Working through a minibinder for a Nitratifractor PIN domain protein, one round of changes at a time

The target is a PIN domain protein from Nitratifractor sp.; many members of this family are nucleases that cut RNA. The binder is a 91-residue helical minibinder. Every structure and every verdict on binding below was computed, not measured, so whether any of these designs really binds is unknown.

Target sequence: MKVFVDTNIFIDILLDRENFSKNAVLIYKLCENNMLDGYVAPITINNIYYICRKAKHIDDIKEYLADIANIFTVAIMDSNSVRKANKYNINDYEDALQYAIAIQSNCEILITRNTKDFKQLSKIKVLTPEDFLALL

Starting binder sequence: MSEWEERLEELFEKFENGEFTADDLQRMAMLAALMLIEAEEDGGDEGIEEQREEFLSVVRKHKPNGSEETVDRLERIFEKAYEAIVARASQ

In silico complex, binder last:
């Protein structure tokens, strides 16, 4: 099963965000143990670094990014990704790019904390970590 | 009883009733993996082995109500998840 993982899931893990980190860690570990085929956008790598650098030591962030690159497939982003992202009615442009990349990579599920941003789109199933785990 | 164990019991019932699907097999594999991950966090290598023995005990308990083939399939699913976790932990 190919799952695309949103930037906010990785940030919830690294910052150990109360109420969110537990289930995000379970998704991460399912990918780590090859129970899920995990995908991540190239822009997610950059955004984790710059969002978390105020709260975490740079060397710890770089180690985390290296682990992500070993566990997840860093998906291809190309001109077609941009063209499709511009057509989706999604207010946050990072979310629009991630949605386009997830579809282009043939992911079955997009896992995110912000399912509301995608509610008008039905090309891919969009779930929170809690909703995904509840389906098991 | 963990939340994963209750869901796994529901899948056992579905299997015994002849309603088991390919998606249910994948769910069972993921639930088994989650149980082993939780056991590793709680008790390391000993926790993994205790959880493995507990799972096999539950599967064997359902043997009188299921076919031998059914029990063998369920044991194989769990052993596959166990091998994945153990292989990952040894790296």
């Amino acid at each position: 099963m190919k799952v695309f993982v949103d930037t906010n899931i990785f940030i919830d893990i690294l910052l150990d965000r109360e109420n969110f980190s537990k289930n995000a860690v379970l998704i991460y570990k399912l990918c780590e143990n090859n129970m899920l085929d995990g995908y991540v956008a190239p822009i997610t790598i950059n955004n984790i670094y710059y969002i978390c650098r105020k709260a975490k030591h740079i060397d710890d962030i770089k180690e985390y990014l290296a682990d992500i690159a070993n566990i997840f497939t860093v998906a291809i982003m190309d001109s077609n990704s941009v063209r499709k992202a511009n057509k989706y009615n999604i207010n946050d442009y990072e979310d629009a790019l991630q949605y386009a990349i997830a579809i282009q990579s043939n992911c079955e599920i997009l896992i995110t904390r912000n399912t509301k941003d995608f509610k008008q789109l039905s090309k891919i199933k969009v779930l929170t970590p809690e909703d995904f785990l509840a389906l098991l | 009883m963990s939340e994963w164990e209750e869901r796994l019991e529901e899948l056992f019932e579905k299997f015994e009733n002849g309603e088991f699907t390919a998606d249910d097999l994948q769910r069972m594999a993921m639930l088994a993996a989650l149980m082993l991950i939780e056991a590793e966090e709680d008790g390391g290598d000993e926790g993994i082995e205790e959880q493995r023995e507990e799972f096999l005990s539950v599967v064997r308990k359902h043997k009188p109500n299921g076919s031998e083939e059914t029990v063998d399939r369920l044991e194989r699913i769990f052993e596959k998840a166990y091998e994945a976790i153990v292989a990952r932990a040894s790296q």

The starting design sat against one helix of the target (L26, K29, L30, E32, N33), the loop just after it (M35, L36) and the target's C-terminal end (L133 to L136). Binder helix 2 did most of the work. M30 lay against the target's L36, F132 and L136, L31 against L136, L34 against L26 and L30, A33 against M35, and I37 against K29, while E41 formed a salt bridge with K29. R27 hydrogen-bonded through its side chain to the backbone of L135 and also touched L136, and Q26 reached M1. From helix 1, W4 covered L26, and R7 contacted A134 and hydrogen-bonded to the backbone of L133. From helix 4, I85 touched N33, and R88 paired with E32. Each variant below was built on the best design at that point, which I call the template.

The first variant was R7E/L34R. In the template, R7 held the backbone of L133 and touched A134, while L34 sat between the target's L26 and L30. The variant was a far poorer predicted binder, and the template stayed. The model gave no placement worth trusting, so there were no new contacts to read. A likely reason is that L34R put a charge where two leucines had been meeting a third.

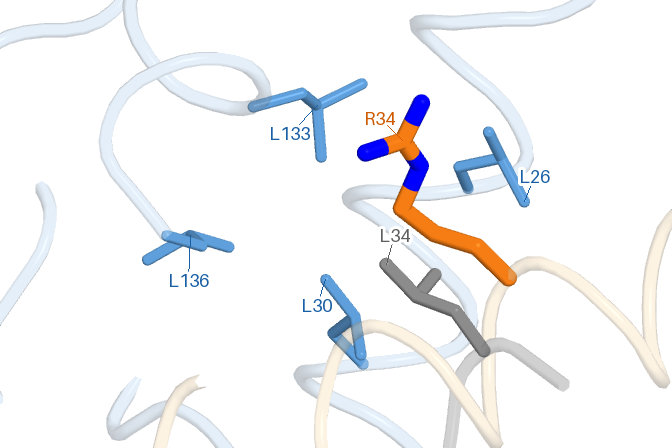
The L34R change, with the old side chain in gray, the new one in orange and the target's L26, L30, L133 and L136 in blue. The close-ups each come from a single predicted structure, whose polar contacts are dashed; the text counts only contacts that most of the models share.

Next came A29L/M30I/A33L, three changes along helix 2. A29 only grazed M35, M30 covered L36, F132 and L136, and A33 rested on M35. This variant was a poorer predicted binder, so the template was kept. Again the model did not commit to a pose. All three new residues are greasy, so polarity can't be the problem; a mismatch of size or shape is possible, but which change was responsible is unresolved.

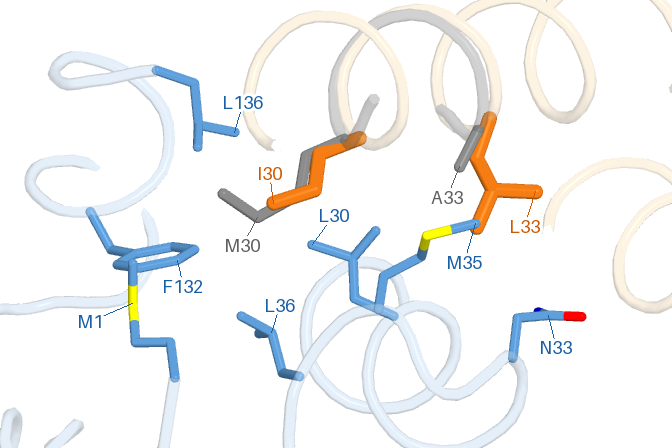
The M30I and A33L changes beside the target's M1, L30, N33, M35, L36, F132 and L136.

The third variant was L31K/L34K/R88L. L31 lay on L136, L34 on L26 and L30, and R88 made a salt bridge and a backbone hydrogen bond with E32. It came out as a poorer predicted binder, and the template did not change. No reliable pose emerged. The swap probably hurt by placing lysines against leucines while removing the positive charge that had faced E32.

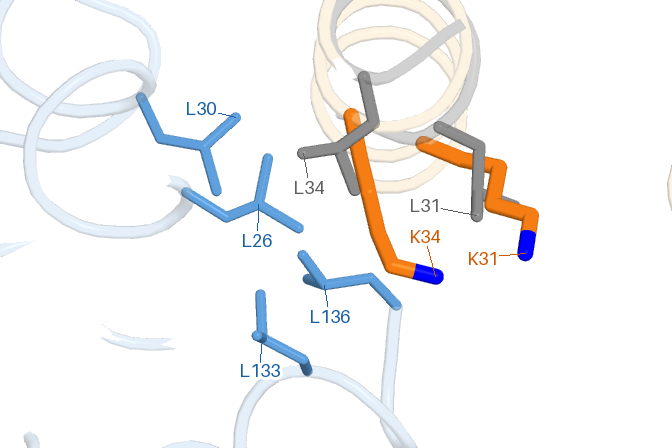
The L34K and L31K changes, with the target's L26, L30, L133 and L136.

L34H/I37V/A84Q followed. L34 had the same two leucine partners, I37 leaned on K29, and A84 on helix 4 just reached N33. The result was a far poorer predicted binder, leaving the template in place, and the binder's position could not be called with confidence. Histidine is more polar than leucine, which fits poorly between L26 and L30, though the other two changes can't be cleared.

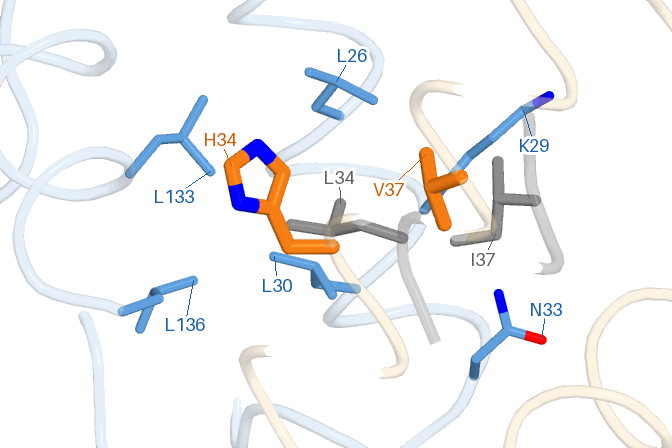
The L34H and I37V changes near the target's L26, K29, L30, N33, L133 and L136.

The fifth variant, R7Q/R27N/R88N, replaced three arginines at once. R7 bonded to the backbone of L133, R27 to the backbone of L135, and R88 to E32 by both hydrogen bond and salt bridge. This was a far poorer predicted binder, and the template carried on unchanged. With no dependable pose, the lost contacts can't be itemized. The shared feature is that long, charged side chains became shorter or neutral ones, which may have cost several anchors together.

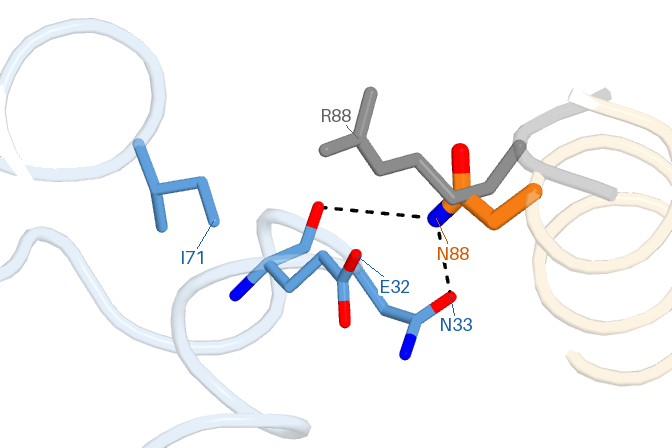
The R88N change, with the target's E32, N33 and I71.

N17R/R88D then tested a full charge reversal at position 88. N17 touched nothing on the target, and R88 was still the partner of E32. The variant was about an equal predicted binder, so the template stayed. R17 also made no contact. D88 remained against E32, now with like charges close together, and R27 lost its contacts with L135 and L136. Losing those interactions for so little predicted cost suggests that neither the R88–E32 pair nor the grip of R27 was critical here.

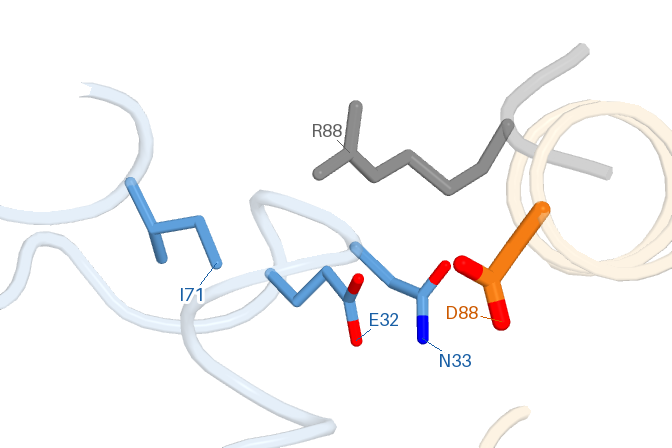
The R88D change beside the target's E32, N33 and I71.

R7E/R88K came next, with R7 again on L133 and A134, and R88 on E32. It was a far poorer predicted binder, and the template was retained. The pose was too uncertain to interpret. K88 kept the positive charge facing E32, so suspicion leans toward R7E, which had also been part of the first variant, but neither variant tested it alone.

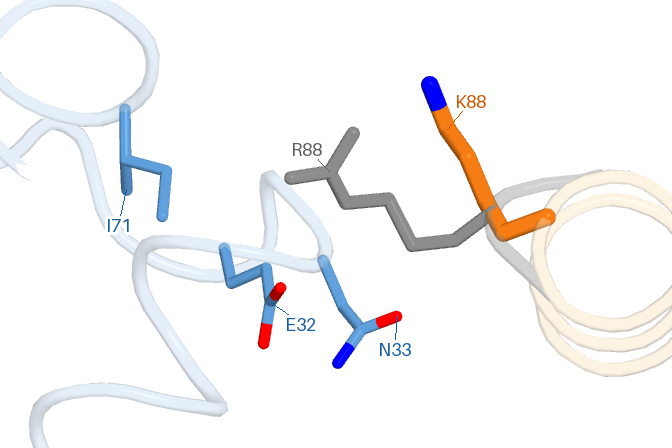
The R88K change, with the variant laid onto the earlier design's pose and the target's E32, N33 and I71 drawn.

In L31E/E41Q, L31 began on L136 and E41 in its salt bridge with K29. The outcome was a far poorer predicted binder, and the template was not replaced. The model offered no firm pose. An acid facing L136 and the loss of the charge that had paired with K29 are both plausible costs, and this variant can't separate them.

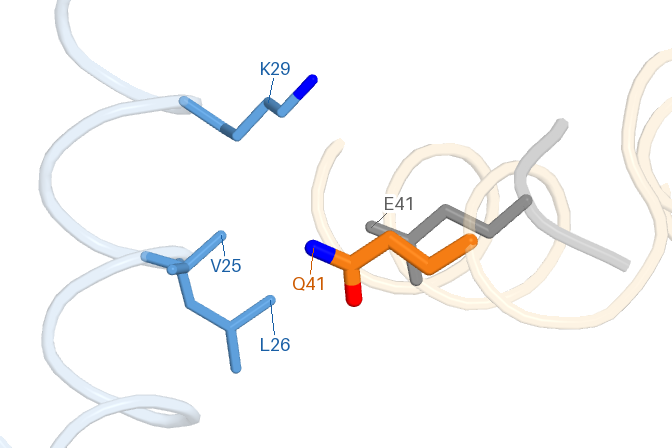
The E41Q change, with the target's V25, L26 and K29.

W4F/A33F changed one aromatic residue for another on helix 1 and put a ring in place of a small side chain on helix 2. W4 had covered L26, and A33 had touched only M35. This variant was a better predicted binder and became the new template. F4 still covered L26, while F33 spread over K29, L30, N33 and M35, and M30 picked up L30. Some contacts went the other way: R27 lost its hydrogen bond, E41 lost its salt bridge, and R88 left E32 and ended up near K29, a like charge. The wider surface covered by F33 is the likeliest source of the gain, though W4F came with it.

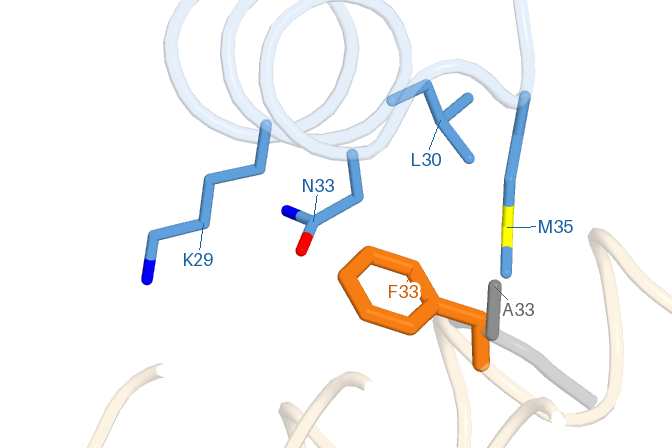
The A33F change, with the target's K29, L30, N33 and M35.

On that template, I77S/A81S/R88E changed three helix 4 positions. I77 made no contact, A81 just grazed M35, and R88 was the arginine sitting uncomfortably near K29. The variant was a better predicted binder, and it became the template. E88 now formed a salt bridge with K29, although E32 was also close by with the same charge. S77 and S81 behaved much as their predecessors had, and M30 added M35. Turning a repulsion into an attraction is the probable reason, but the two serines weren't tested separately.

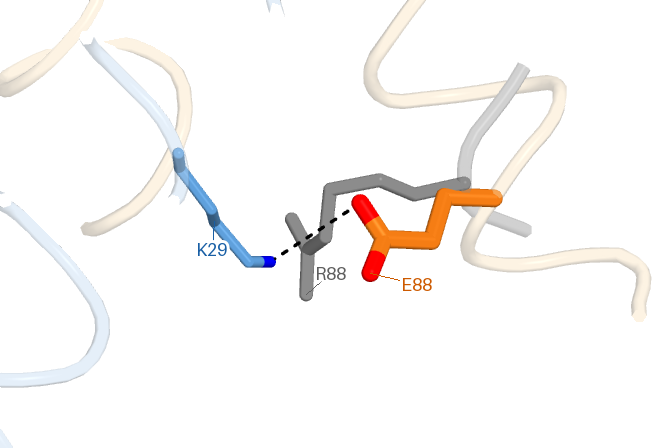
The R88E change, with the old binder laid onto the new pose and the target's K29 drawn.

R27W/F33L/I37L returned to helix 2. By now R27 only brushed L136, F33 covered K29, L30, N33 and M35, and I37 lay on L26 and K29. It was a far poorer predicted binder, and the template held. No confident arrangement came back. Leucine at 33 is smaller than phenylalanine and may have given up coverage, but the bulky tryptophan at 27 is just as open to blame.

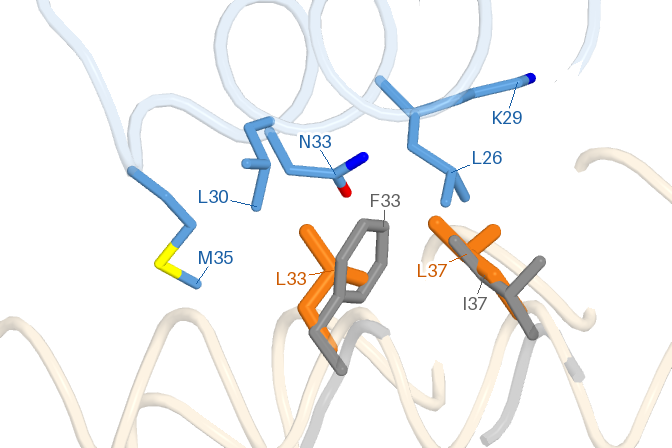
The F33L and I37L changes, with the target's L26, K29, L30, N33 and M35.

F33L appeared again in F33L/E69V/V71A, where E69 and V71, both on helix 4, touched nothing on the target. This was a poorer predicted binder, so the template remained. This time the pose could be read. L33 kept N33 and M35 but lost K29 and L30, and E88 lost its salt bridge with K29. New contacts appeared, including a side-chain hydrogen bond from R7 to the backbone of A134, one between S81 and N33, and F78 against M35, but they did not make up the difference. The smaller side chain at 33 is a reasonable suspect.

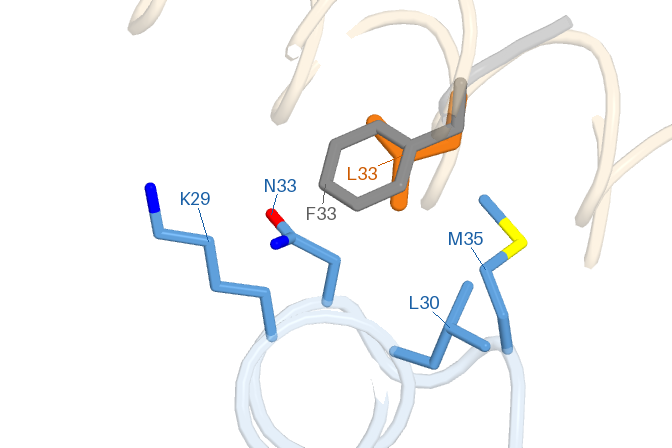
The F33L change, with the target's K29, L30, N33 and M35.

R7K/E41Y/E88D was a mostly conservative set. R7 was bonded to the backbone of L136 and lay against that residue, E41 no longer touched the target, and E88 held K29. The variant was a poorer predicted binder, and the template stayed. K7 moved to A134, keeping a backbone hydrogen bond, and Y41 made no contact. D88 only grazed K29, and E38 gained a salt bridge with K22. Aspartate is shorter than glutamate, which probably explains the lost pairing with K29.

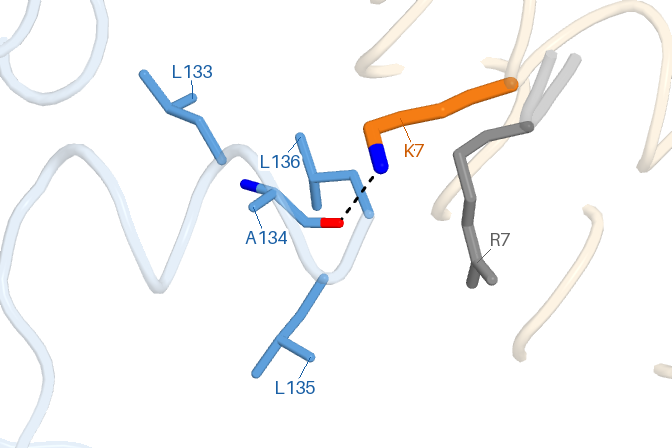
The R7K change, with the target's L133, A134, L135 and L136.

L31V/L34Y touched only two positions, L31 on L136 and L34 on L26 and L30. It was a far poorer predicted binder, and the template was untouched. The model again gave no usable pose. Valine is smaller than leucine, and tyrosine is larger and carries a hydroxyl, so both changes could have disturbed a snug greasy contact.

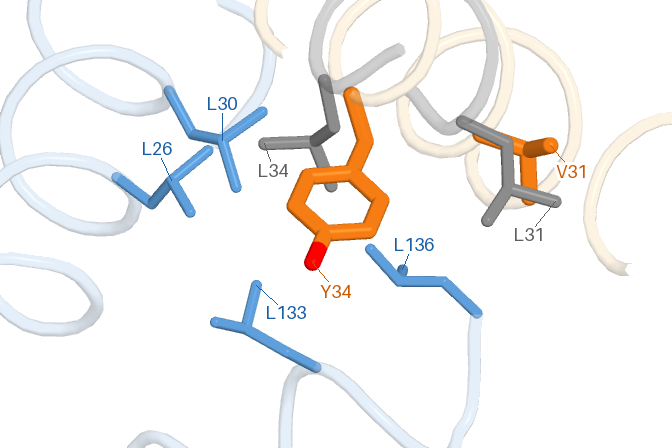
The L34Y and L31V changes, with the target's L26, L30, L133 and L136.

F4I/M30L/F33Y made three subtle swaps. F4 was only just reaching L133, M30 covered L30, M35, L36 and L136, and F33 had its four partners. The result was a far poorer predicted binder, and the template was kept. With no trustworthy pose, the contacts can't say why. The hydroxyl on Y33 and the loss of the ring at position 4 are candidates, no more.

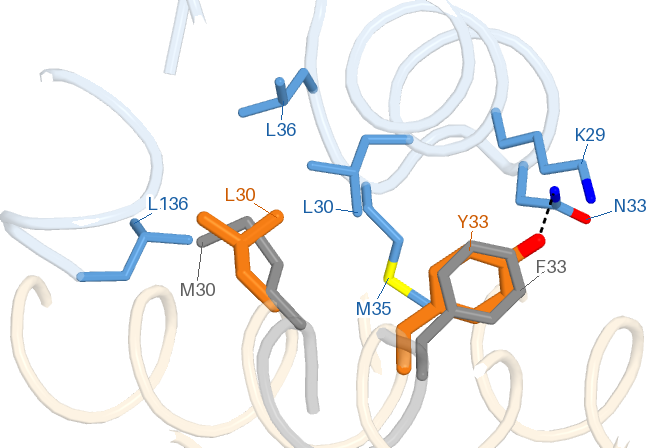
The F33Y and M30L changes, with the target's K29, L30, N33, M35, L36 and L136.

A29F/F33V/S81A moved a ring from position 33 to position 29. A29 and S81 each grazed M35, and F33 was the broad contact already described. This variant was about an equal predicted binder, so the template did not move. F29 still only grazed M35, V33 kept M35 alone, and A81 settled against N33. The ring at 33 therefore isn't strictly required, though the two accompanying changes may have compensated for its loss.

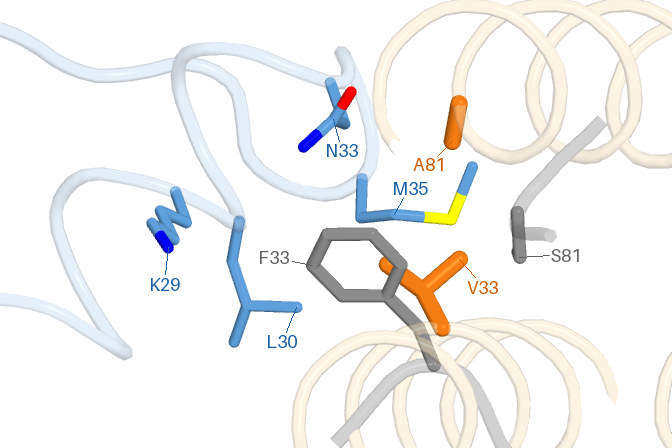
The F33V and S81A changes, with the target's K29, L30, N33 and M35.

E6P/D24E/A29E worked mostly away from the target. E6 on helix 1 and D24 on helix 2 made no contact, and A29 grazed M35. It was a far better predicted binder and became the template. P6 and E24 still touched nothing, and E29 grazed M35 just as alanine had. The contacts don't explain a gain this large, and which change mattered is unknown.

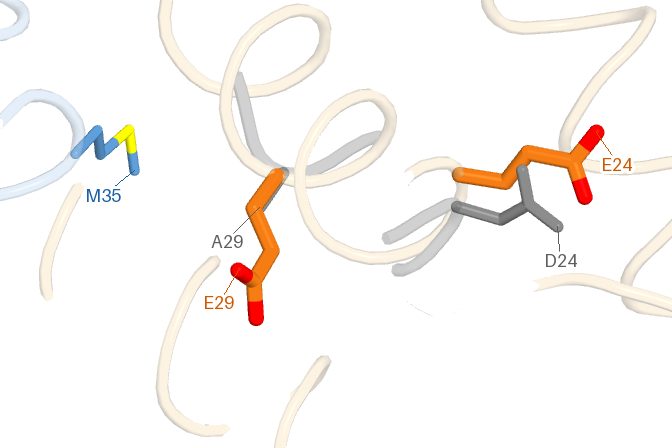
The A29E and D24E changes, with the target's M35.

Finally, S67D/D72R/L74I altered a loop residue and two helix 4 residues, none near the target. The variant was about an equal predicted binder, and the template stood. None of the new residues made contact, which fits the flat result.

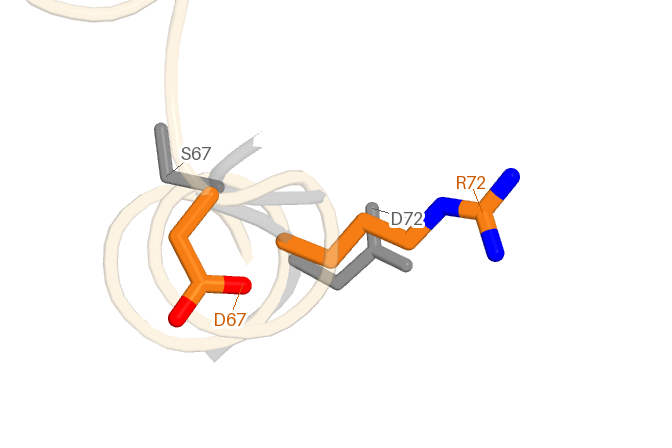
The S67D and D72R changes, where no target residue is close enough to be drawn.

The best design overall was therefore the E6P/D24E/A29E variant, which also carried W4F, A33F, I77S, A81S and R88E. It was a far better predicted binder than the starting design.

Final binder sequence: MSEFEPRLEELFEKFENGEFTADELQRMEMLAFLMLIEAEEDGGDEGIEEQREEFLSVVRKHKPNGSEETVDRLERSFEKSYEAIVAEASQ

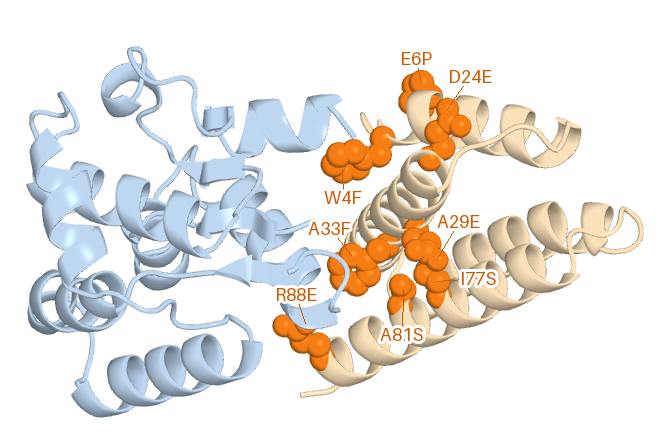
The whole final complex, with the target in pale blue, the binder in pale orange and the side chains that differ from the start as orange spheres.

What does this target want from a binder? The predictions favor a greasy helix 2 laid along the target's L26, L30, M35, L36 and L136. Leucine at 31 and 34 is the most consistent lesson: every variant that replaced either one, whether with a charged, polar, smaller or aromatic residue, was predicted to be poorer, although always with another change alongside. M30 and I37 belong to the same surface, and even close greasy substitutes there appeared only in poorer variants. At position 33, a broad side chain such as phenylalanine is favored for covering K29, L30, N33 and M35, with some doubt, since valine held level in one combination. An aromatic residue at position 4 is a sensible default.

Around the edges, charge matters. Keep arginine at 7, where it reaches the backbone of the target's C-terminal end; glutamate, glutamine and lysine there all came in poorer variants. At 88, glutamate suits K29, and aspartate seems too short to hold it. R27 and E41 look less critical, since the template improved even as their bonds to the target were lost, but tryptophan or asparagine at 27 appeared only in far poorer variants. Above all, avoid putting charges against the target's leucines. And don't ignore positions that barely meet the target: the largest predicted gain came from 6, 24 and 29, for reasons the contacts don't show.